Side-chain changes in a nanobody against a DUF2200 domain-containing protein

The target is a DUF2200 domain-containing protein from the Terrabacteria group, and its site poses a problem of mixed chemistry. Aliphatic and aromatic side chains on helices and loops lie among lysines, arginines and aspartates. A binder has to cover the nonpolar surface while accommodating charges of both signs, which are costly to take out of water without a partner.

Target sequence: MAFDLTAMSFGELYPLYLAKVQRKGRSEAELREVLSWLLGQEDLEALHTQSLGQLFSQGSLRPEAKLIRGTVCGVRVEEISDPVMWGIRCADKLVDELAKGKPLAAIKRS

Starting nanobody (VHH) sequence: QVQLVETGGGLVQPGGSLRLSCTASGFPLFFGITHWVRQAPGKGLEWLSSIGEFDDGTSYADSVKGRFTISRDNAKNTLYLQMNSLQPDDTAVYFCARSDSDSSIEEFDYWGQGTQVTVSS

A model of the two together, with the target as the first chain:
């Protein structure tokens, strides 16, 4: 009955993110830049078969991800204690900022 | 092709209960926020309840808190509204809707056609 988000594959999630940003006039190239920045991985296609649990397990995000703060869909990212869910919600937060028109330079924390 | 379809409306006596359903096709309801909204005769749209992305929680308008319960069955891709203690003021067309993020009602991007609920003796 309950949906297991950690078992979802990156290949299943990616098209949902793409549709979200494209509804707001952002490009696939911009989405890929945000996601590859976050994941430290330019070849996103290599990740398609990984589950979100595997992908967001220890050490998968760039260190600057710890600078991501704020709310996405009612959740404050910096308050999440589970590392896998924290990683998923970091991705969610940056994709949401992209959909809201935030410039890439501001999305990519430094 | 994205589609939302509400069912379960009808005529009910004051104090009665109804359960509305909203089945989605073309996208998974767990991705984004899903909402119940109603429009009473001659009135504007009134937001009632939302359930968060990835089941991250629920919220309710004060007018329905304690009487209405939102839920979602992600396997059936279906949103529900359990409505108890219905009163004539609950008479309205009830819509399900979806948004990408925390938005005002004007920014909801997918809407159902609505289902009529009438509370009358």
């Amino acid at each position: 009955m309950a949906f297991d988000l950690t078992a979802m594959s990156f290949g299943e999630l990616y098209p949902l993110y793409l549709a979200k940003v494209q509804r707001k006039g952002r490009s696939e190239a911009e989405l890929r830049e945000v996601l590859s920045w976050l994941l430290g991985q330019e070849d996103l296609e290599a990740l398609h078969t990984q589950s979100l649990g595997q992908l967001f397990s220890q050490g998968s995000l760039r260190p600057e991800a710890k600078l991501i703060r704020g709310t996405v869909c009612g959740v404050r990212v910096e308050e999440i204690s589970d590392p896998v869910m924290w990683g998923i919600r970091c991705a969610d937060k940056l994709v949401d900022e992209l959909a809201k028109g935030k410039p890439l330079a501001a999305i990519k924390r430094s | 092709q994205v589609q939302l379809v509400e069912t379960g409306g009808g005529l009910v006596q004051p104090g009665g209960s109804l359960r509305l359903s909203c089945t989605a096709s073309g996208f998974p309801l767990f991705f984004g926020i899903t909402h119940w909204v109603r429009q009473a005769p001659g009135k504007g749209l009134e937001w009632l309840s939302s359930i968060g992305e990835f089941d991250d929680g629920t919220s309710y308008a004060d007018s329905v808190k304690g009487r209405f319960t939102i839920s979602r069955d992600n396997a059936k891709n279906t949103l529900y509204l359990q409505m108890n203690s219905l009163q004539p003021d609950d008479t309205a067309v009830y819509f399900c809707a979806r948004s990408d993020s925390d938005s005002s009602i004007e920014e909801f991007d997918y809407w159902g056609q609505g289902t009529q609920v009438t509370v009358s003796s």

All structures and effects described here come from computation, and none from experiment. Residues are numbered sequentially along each chain, not by an antibody scheme. Each mutant is built on and compared with the template, meaning the best design so far, which at first is the starting nanobody.

1. Y to F at position 110, in CDR3, is predicted to be harmless, though it brings no gain. The tyrosine only grazes target R23, and the phenylalanine does the same. The two differ by a hydroxyl, which seems to contribute little in this setting. The template keeps Y110.

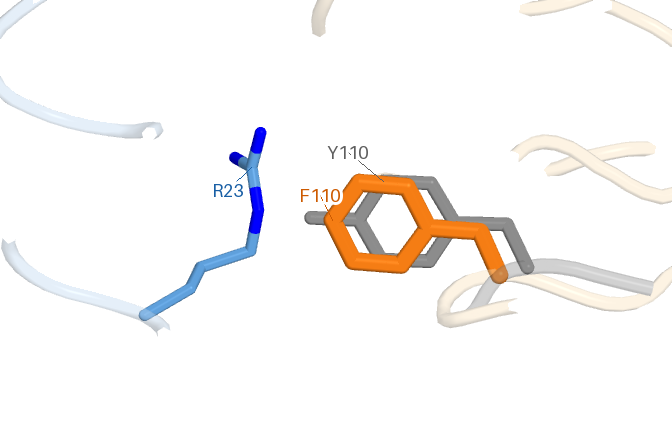
Y to F at position 110 beside target R23, with the old side chain in gray, the new one in orange and the target in blue. Only one of the repeated predictions is pictured each time, with dashes for its possible hydrogen bonds; the text counts only contacts that most of the models share.

2. P to W at position 28, in CDR1, is predicted to weaken binding greatly. The proline rests against L16 on a target helix, whereas the mutant cannot be placed reliably on the target, so there are no new contacts to compare. Tryptophan may be too large for the space, or the loop may depend on the backbone restraint that proline supplies. P28 stays.

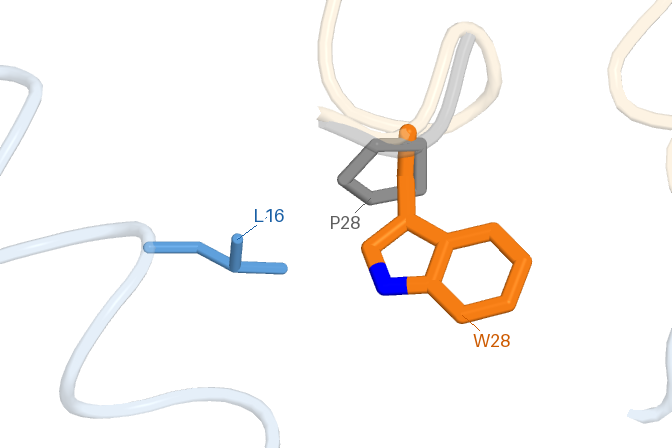
P to W at position 28 near target L16, with the mutant laid onto the template's pose.

3. F to W at position 30, also in CDR1, is expected neither to help nor to hurt. The phenylalanine lies against target F3 and M8. Tryptophan keeps these partners and reaches target L16, while binder F54 gains a contact with target D92. The position evidently has room for a larger ring, but the added contact brings no predicted advantage, and the change is not carried forward.

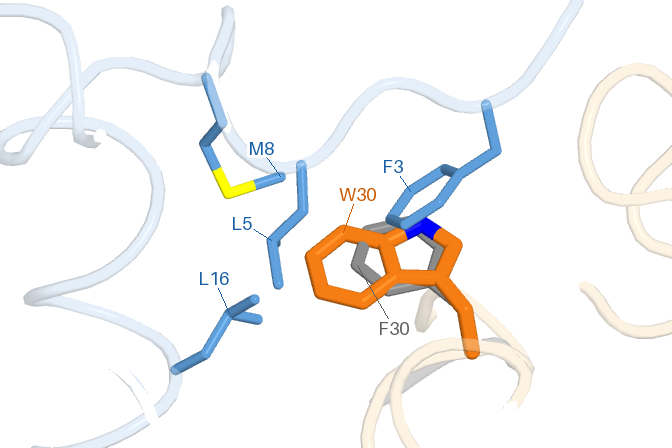
F to W at position 30, with target F3, L5, M8 and L16.

4. R to Y at position 98, at the base of CDR3, is predicted to destabilize the complex severely. The arginine sits close to target R23, so removing its positive charge might look like relief from repulsion, yet the mutant has no dependable binding geometry. The contacts do not explain this result. One possibility is that R98 supports the shape of the acidic CDR3 loop. It remains in the template.

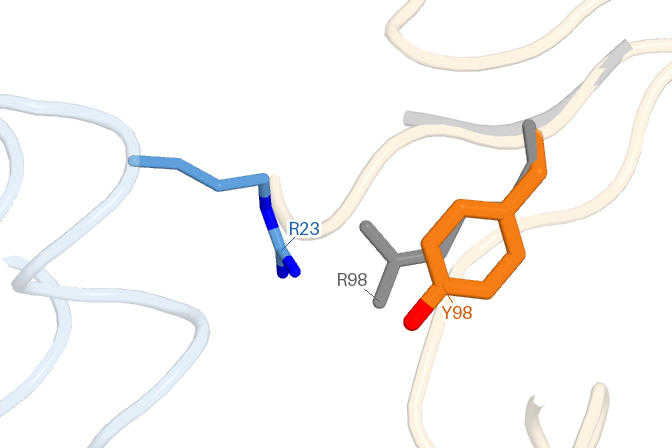
R to Y at position 98 near target R23, with the mutant superimposed on the template's pose.

5. F to I at position 54, in CDR2, is expected to reduce affinity sharply. The phenylalanine ring sits against target L5 and R89, and with isoleucine no convincing complex emerges. Both residues are hydrophobic, so the loss suggests that this spot needs the reach and flat face of a ring, which a shorter, branched side chain lacks. The template is unchanged.

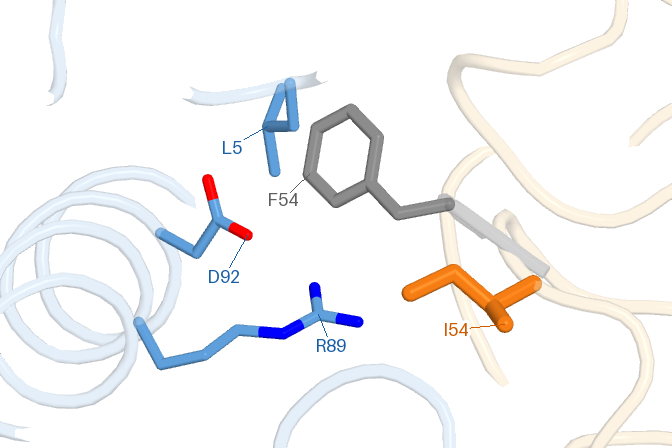
F to I at position 54, shown in the template's pose with target L5, R89 and D92.

6. P to I at position 28 is expected to hurt badly. Isoleucine could in principle replace the nonpolar contact that proline makes with target L16, but the mutant's placement is uncertain. Since a medium-sized residue fares as poorly as tryptophan, the likely requirement is proline's compact ring or its hold on the CDR1 backbone. P28 is kept.

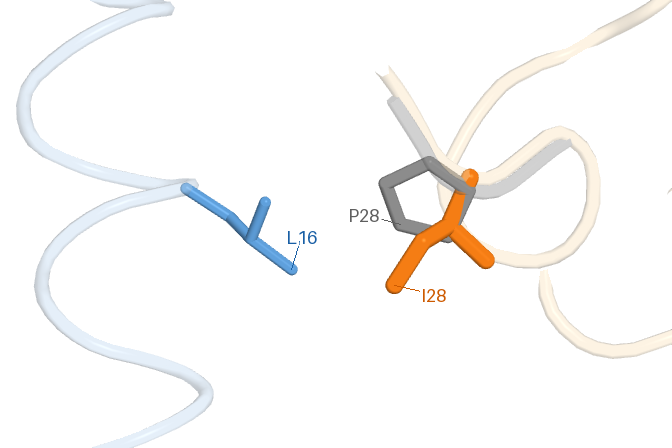
P to I at position 28 beside target L16, with the mutant overlaid on the template's pose.

7. E to Q at position 53, in CDR2, is predicted to strengthen binding. The glutamate forms a salt bridge with target R89, but it also lies near the negative charge of target D92. Glutamine gives up the salt bridge and hydrogen-bonds to D92, while the contact with target C73 and the backbone hydrogen bond to R89 persist. Elsewhere, binder F54 comes against D92, and binder D102 gains a hydrogen bond to the backbone of C73. Turning a repulsion into a hydrogen bond, with almost no change in shape, probably outweighs the lost ion pair. This mutant becomes the template.

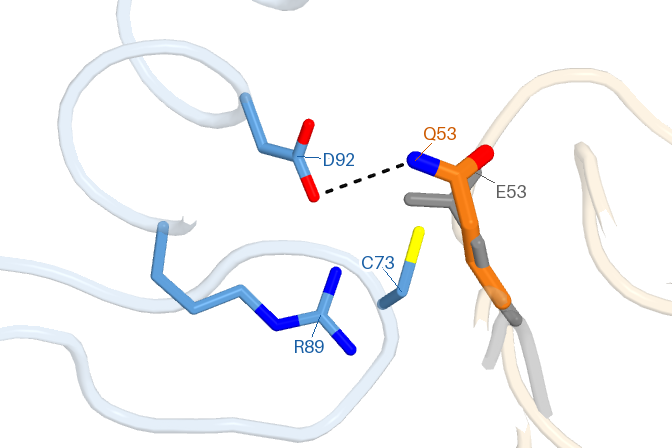
E to Q at position 53, with target C73, R89 and D92.

8. D to Y at position 100 and D to S at position 102, both in CDR3, are together predicted to be very harmful. In the template, D100 forms a salt bridge with target R23 and meets target K20 through packing and a backbone hydrogen bond. D102 lies against target C73 and hydrogen-bonds to the backbone of C73 and G74. The mutant docks differently, with Y100 against target L16 and S102 lacking a steady partner. The aspartates may hold CDR3 in register, although the pair of changes does not show which matters more. Neither change is kept.

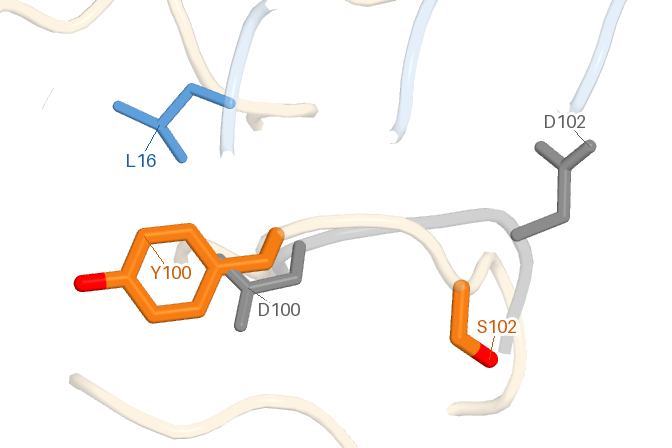
D to Y at position 100 and D to S at position 102 with target L16, the template being laid onto the mutant's pose.

9. F to Y at position 30 with F to V at position 31 is expected to reduce affinity greatly. In the current template, F30 covers target F3, M8 and L16, and F31 fits against target L13, L16, Y17 and K20. No reliable arrangement is found for the mutant. Valine is probably too short to cover that helical surface, and the new hydroxyl at position 30 may sit poorly among nonpolar groups, but these effects cannot be separated. Both phenylalanines stay.

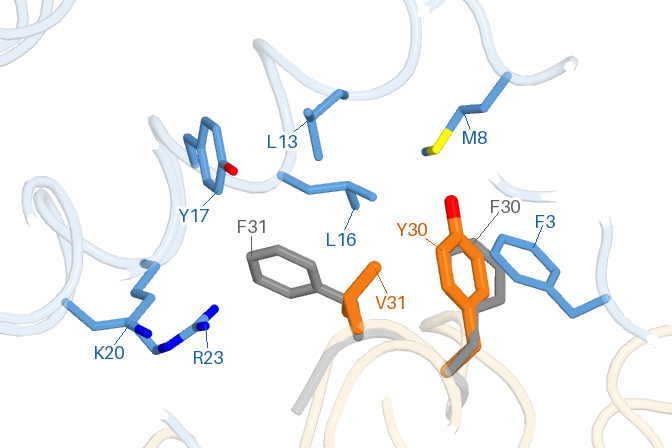
F to Y at position 30 and F to V at position 31, shown in the template's pose with target F3, M8, L13, L16, Y17 and K20.

10. F to R at position 27 and I to D at position 33, both in CDR1, are predicted to destabilize the complex greatly. F27 has no lasting contact with the target, while I33 touches target C73. The mutant does not settle into a credible pose. Aspartate would put a charge at a nonpolar contact, and arginine might disturb the loop's own packing, so either change could be responsible. The template stands.

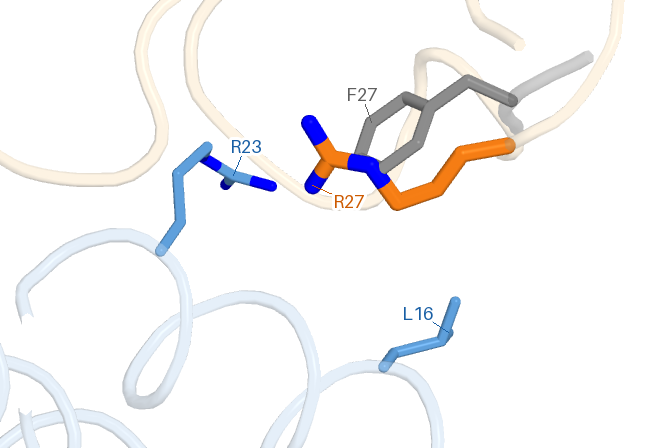
F to R at position 27, with target L16 and R23.

11. F to G at position 54 is predicted to weaken binding severely. The ring now contacts target F3, L5 and D92, and without it the nanobody has no well-defined position on the target. Glycine removes the side chain altogether and loosens the backbone. Taken with the isoleucine mutant, this points to a need for aromatic bulk here, and the change is dropped.

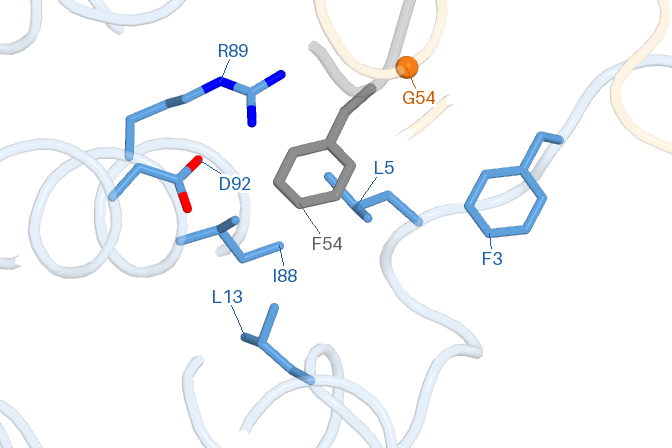
F to G at position 54, with target F3, L5, L13, I88, R89 and D92.

12. Q to M at position 53, combined with D to M at position 102, is expected to hurt a great deal. The template's Q53 hydrogen-bonds to target D92, and its D102 to the backbone of target C73 and G74. Methionine can offer nonpolar surface but is a poor substitute in either role. Lost hydrogen bonding is a plausible cause, although the mutant's geometry is too uncertain to inspect and neither change is tested alone. Both are set aside.

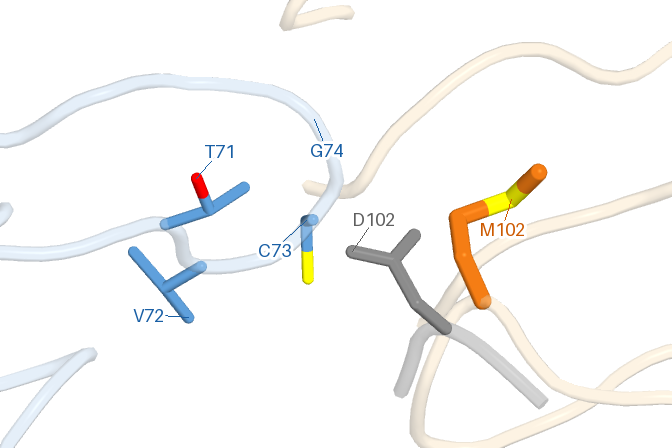
D to M at position 102, laid onto the template's pose beside target T71, V72, C73 and G74.

13. P to G at position 28 with D to E at position 102 is predicted to be very harmful. P28 normally meets target L16, and D102 engages the target backbone at C73 and G74, but the mutant yields no trustworthy complex. Glutamate keeps the charge and may overshoot that backbone. However, other replacements of P28 are damaging by themselves, so glycine could account for the whole loss. The template keeps both original residues.

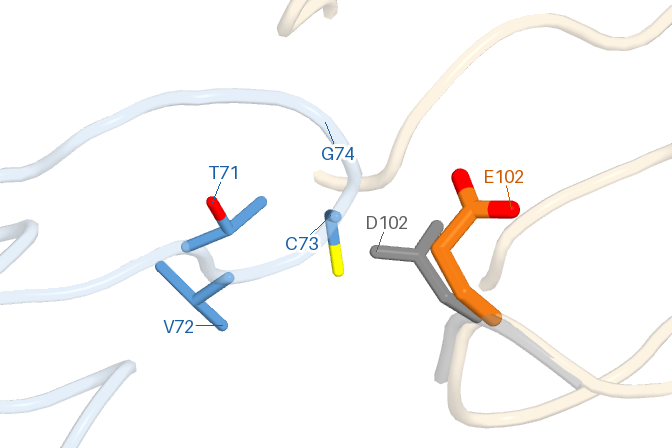
D to E at position 102, shown in the template's pose with target T71, V72, C73 and G74.

14. D to G at position 100 is expected to reduce affinity by a large margin. Glycine preserves the backbone hydrogen bond to target K20, but loses the packing against that lysine and the salt bridge to target R23. Binder Y110 moves against R23, and binder F54 loses its contact with target D92. This single change shows that the backbone bond is not enough in the model. The carboxylate beside this basic stretch of helix probably matters, though glycine's flexibility may add to the cost. D100 is retained.

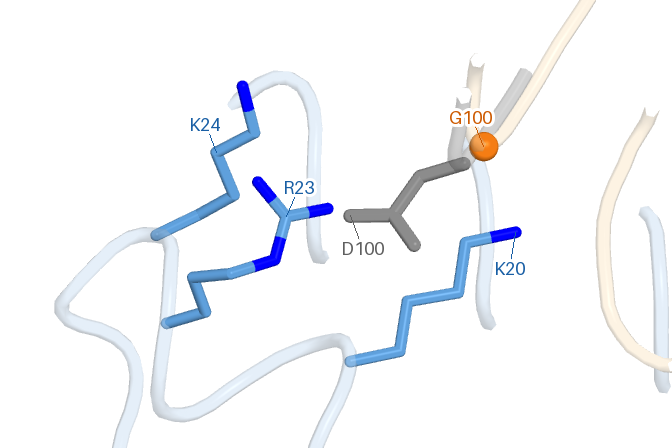
D to G at position 100, with target K20, R23 and K24.

15. Q to R at position 53 is predicted to destabilize the complex strongly. Arginine keeps the contact with target C73 and the backbone hydrogen bond to target R89, and it replaces the hydrogen bond to target D92 with a salt bridge. It also brings positive charge close to target K20 and R89, while binder F31 loses contact with K20 and binder F54 with D92. Repulsion and crowding appear to cost more than the ion pair returns. Either sign of charge at position 53 meets a like charge on the target, which may be why neutral glutamine does better. Q53 stays.

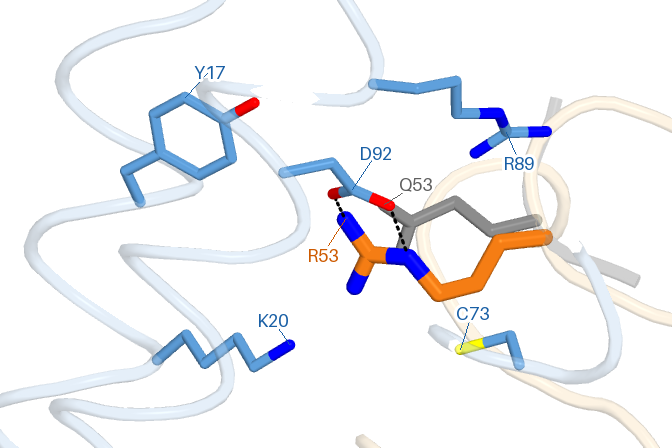
Q to R at position 53, with target Y17, K20, C73, R89 and D92.

16. F to Y at position 54 and F to Y at position 108 are together expected to enhance affinity. Where F54 contacts target F3, L5 and D92, Y54 lies against L5, I88, R89 and D92 and also hydrogen-bonds to D92. Position 108, in CDR3, has no steady target contact with either ring. Elsewhere, binder Y110 gains a hydrogen bond to target R23, and binder D102 loses its bond to the backbone of target C73. Y54 is the likelier source of the gain, since it keeps the ring and adds a partner for a carboxylate, but an indirect effect of Y108 cannot be excluded. Both changes enter the template.

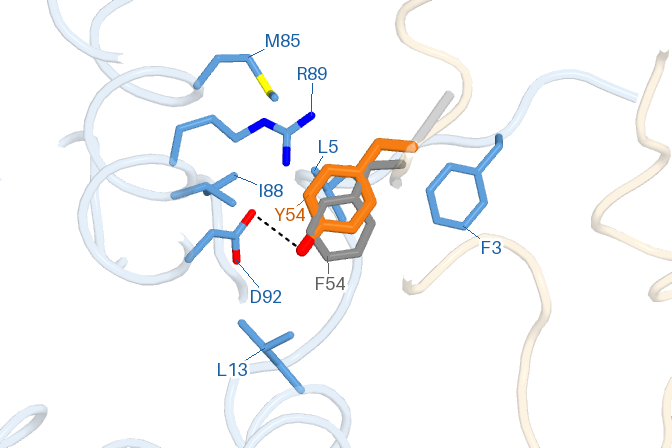
F to Y at position 54, with target F3, L5, I88, R89 and D92 among the surrounding residues.

17. G to R at position 57, in CDR2, is predicted to stabilize the complex. Glycine makes no persistent contact, whereas arginine lies along target V75 and hydrogen-bonds to the backbone of target G74. Its neighbors rearrange: binder D56 gives up its contact with V75 and its salt bridge to target R89, and binder D55 pairs with R89 instead. Arginine plausibly suits this target loop because it has a nonpolar stem for the valine and a hydrogen-donating tip for exposed backbone. The change is carried forward.

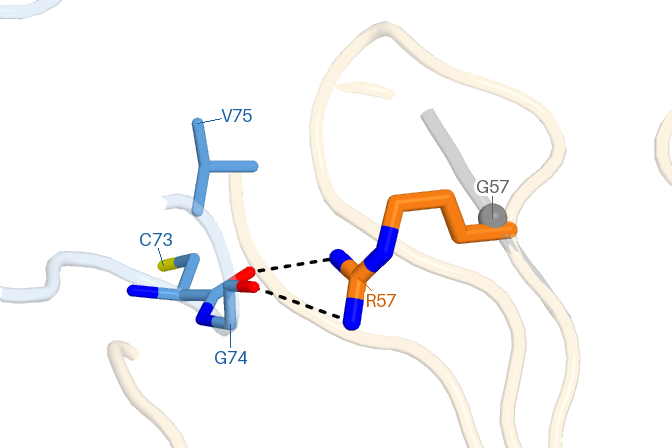
G to R at position 57, with target C73, G74 and V75.

18. Q to S at position 53 is predicted to weaken binding. Serine keeps the contact with target C73 and the backbone hydrogen bond to target R89, but its side chain bonds to R89 in place of target D92. Being neutral and polar is apparently not sufficient, and glutamine's longer reach to D92 seems to matter. The template keeps Q53.

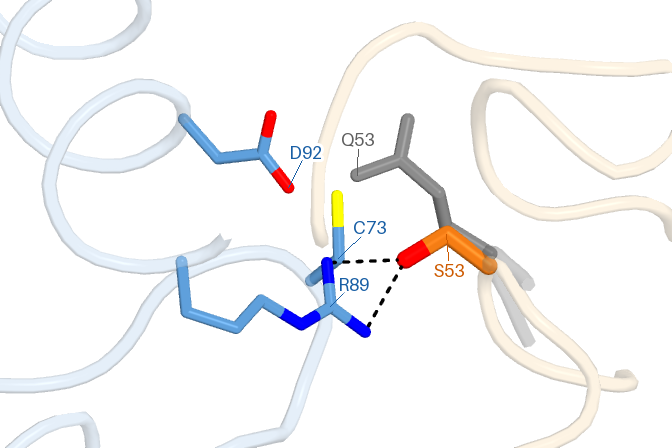
Q to S at position 53, with target C73, R89 and D92.

The best design of the series is mutant 17. It carries E to Q at position 53, F to Y at position 54, G to R at position 57 and F to Y at position 108. Together these changes are predicted to strengthen binding greatly over the start, and the interface is modelled with confidence.

Final nanobody sequence: QVQLVETGGGLVQPGGSLRLSCTASGFPLFFGITHWVRQAPGKGLEWLSSIGQYDDRTSYADSVKGRFTISRDNAKNTLYLQMNSLQPDDTAVYFCARSDSDSSIEEYDYWGQGTQVTVSS

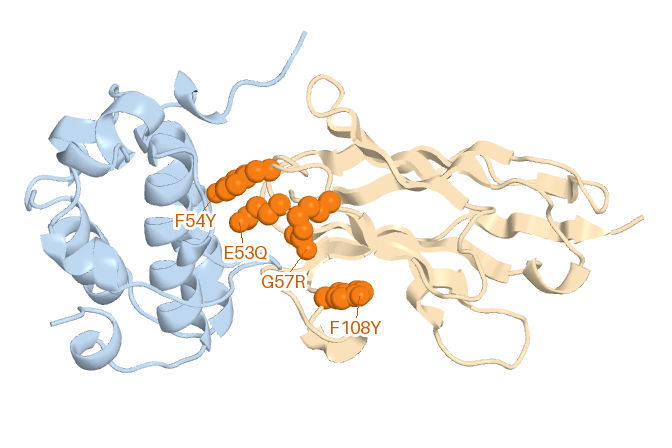
The whole final complex, with the target in pale blue, the binder in pale orange and the side chains that differ from the start as orange spheres.

The predictions favor a binder whose CDR1 covers the target's nonpolar surface. Proline at position 28 meets target L16, and phenylalanine or tryptophan at position 30 covers target F3 and M8. Binder F31 lies on the helix from target L13 to K20, and binder I33 meets target C73, although the evidence for these two comes only from paired changes.

In CDR2, the favored residues accommodate the opposite charges of target R89 and D92. Position 53 does best with a neutral amide long enough to reach D92. Position 54 calls for an aromatic ring, probably best as a tyrosine that also bonds to D92. Arginine at position 57 extends the interface to target G74 and V75, with binder D55 pairing with R89. In CDR3, aspartate at position 100 is favored against target K20 and R23. Binder D109 and Y110 also engage R23, and binder D102 bonds to the backbone of target G74.

The predictions argue against replacing P28, removing the ring at position 54 or the carboxylate at position 100, and putting a charged or short side chain at position 53. They also favor keeping binder R98, even though its closeness to target R23 looks unfavorable on charge alone.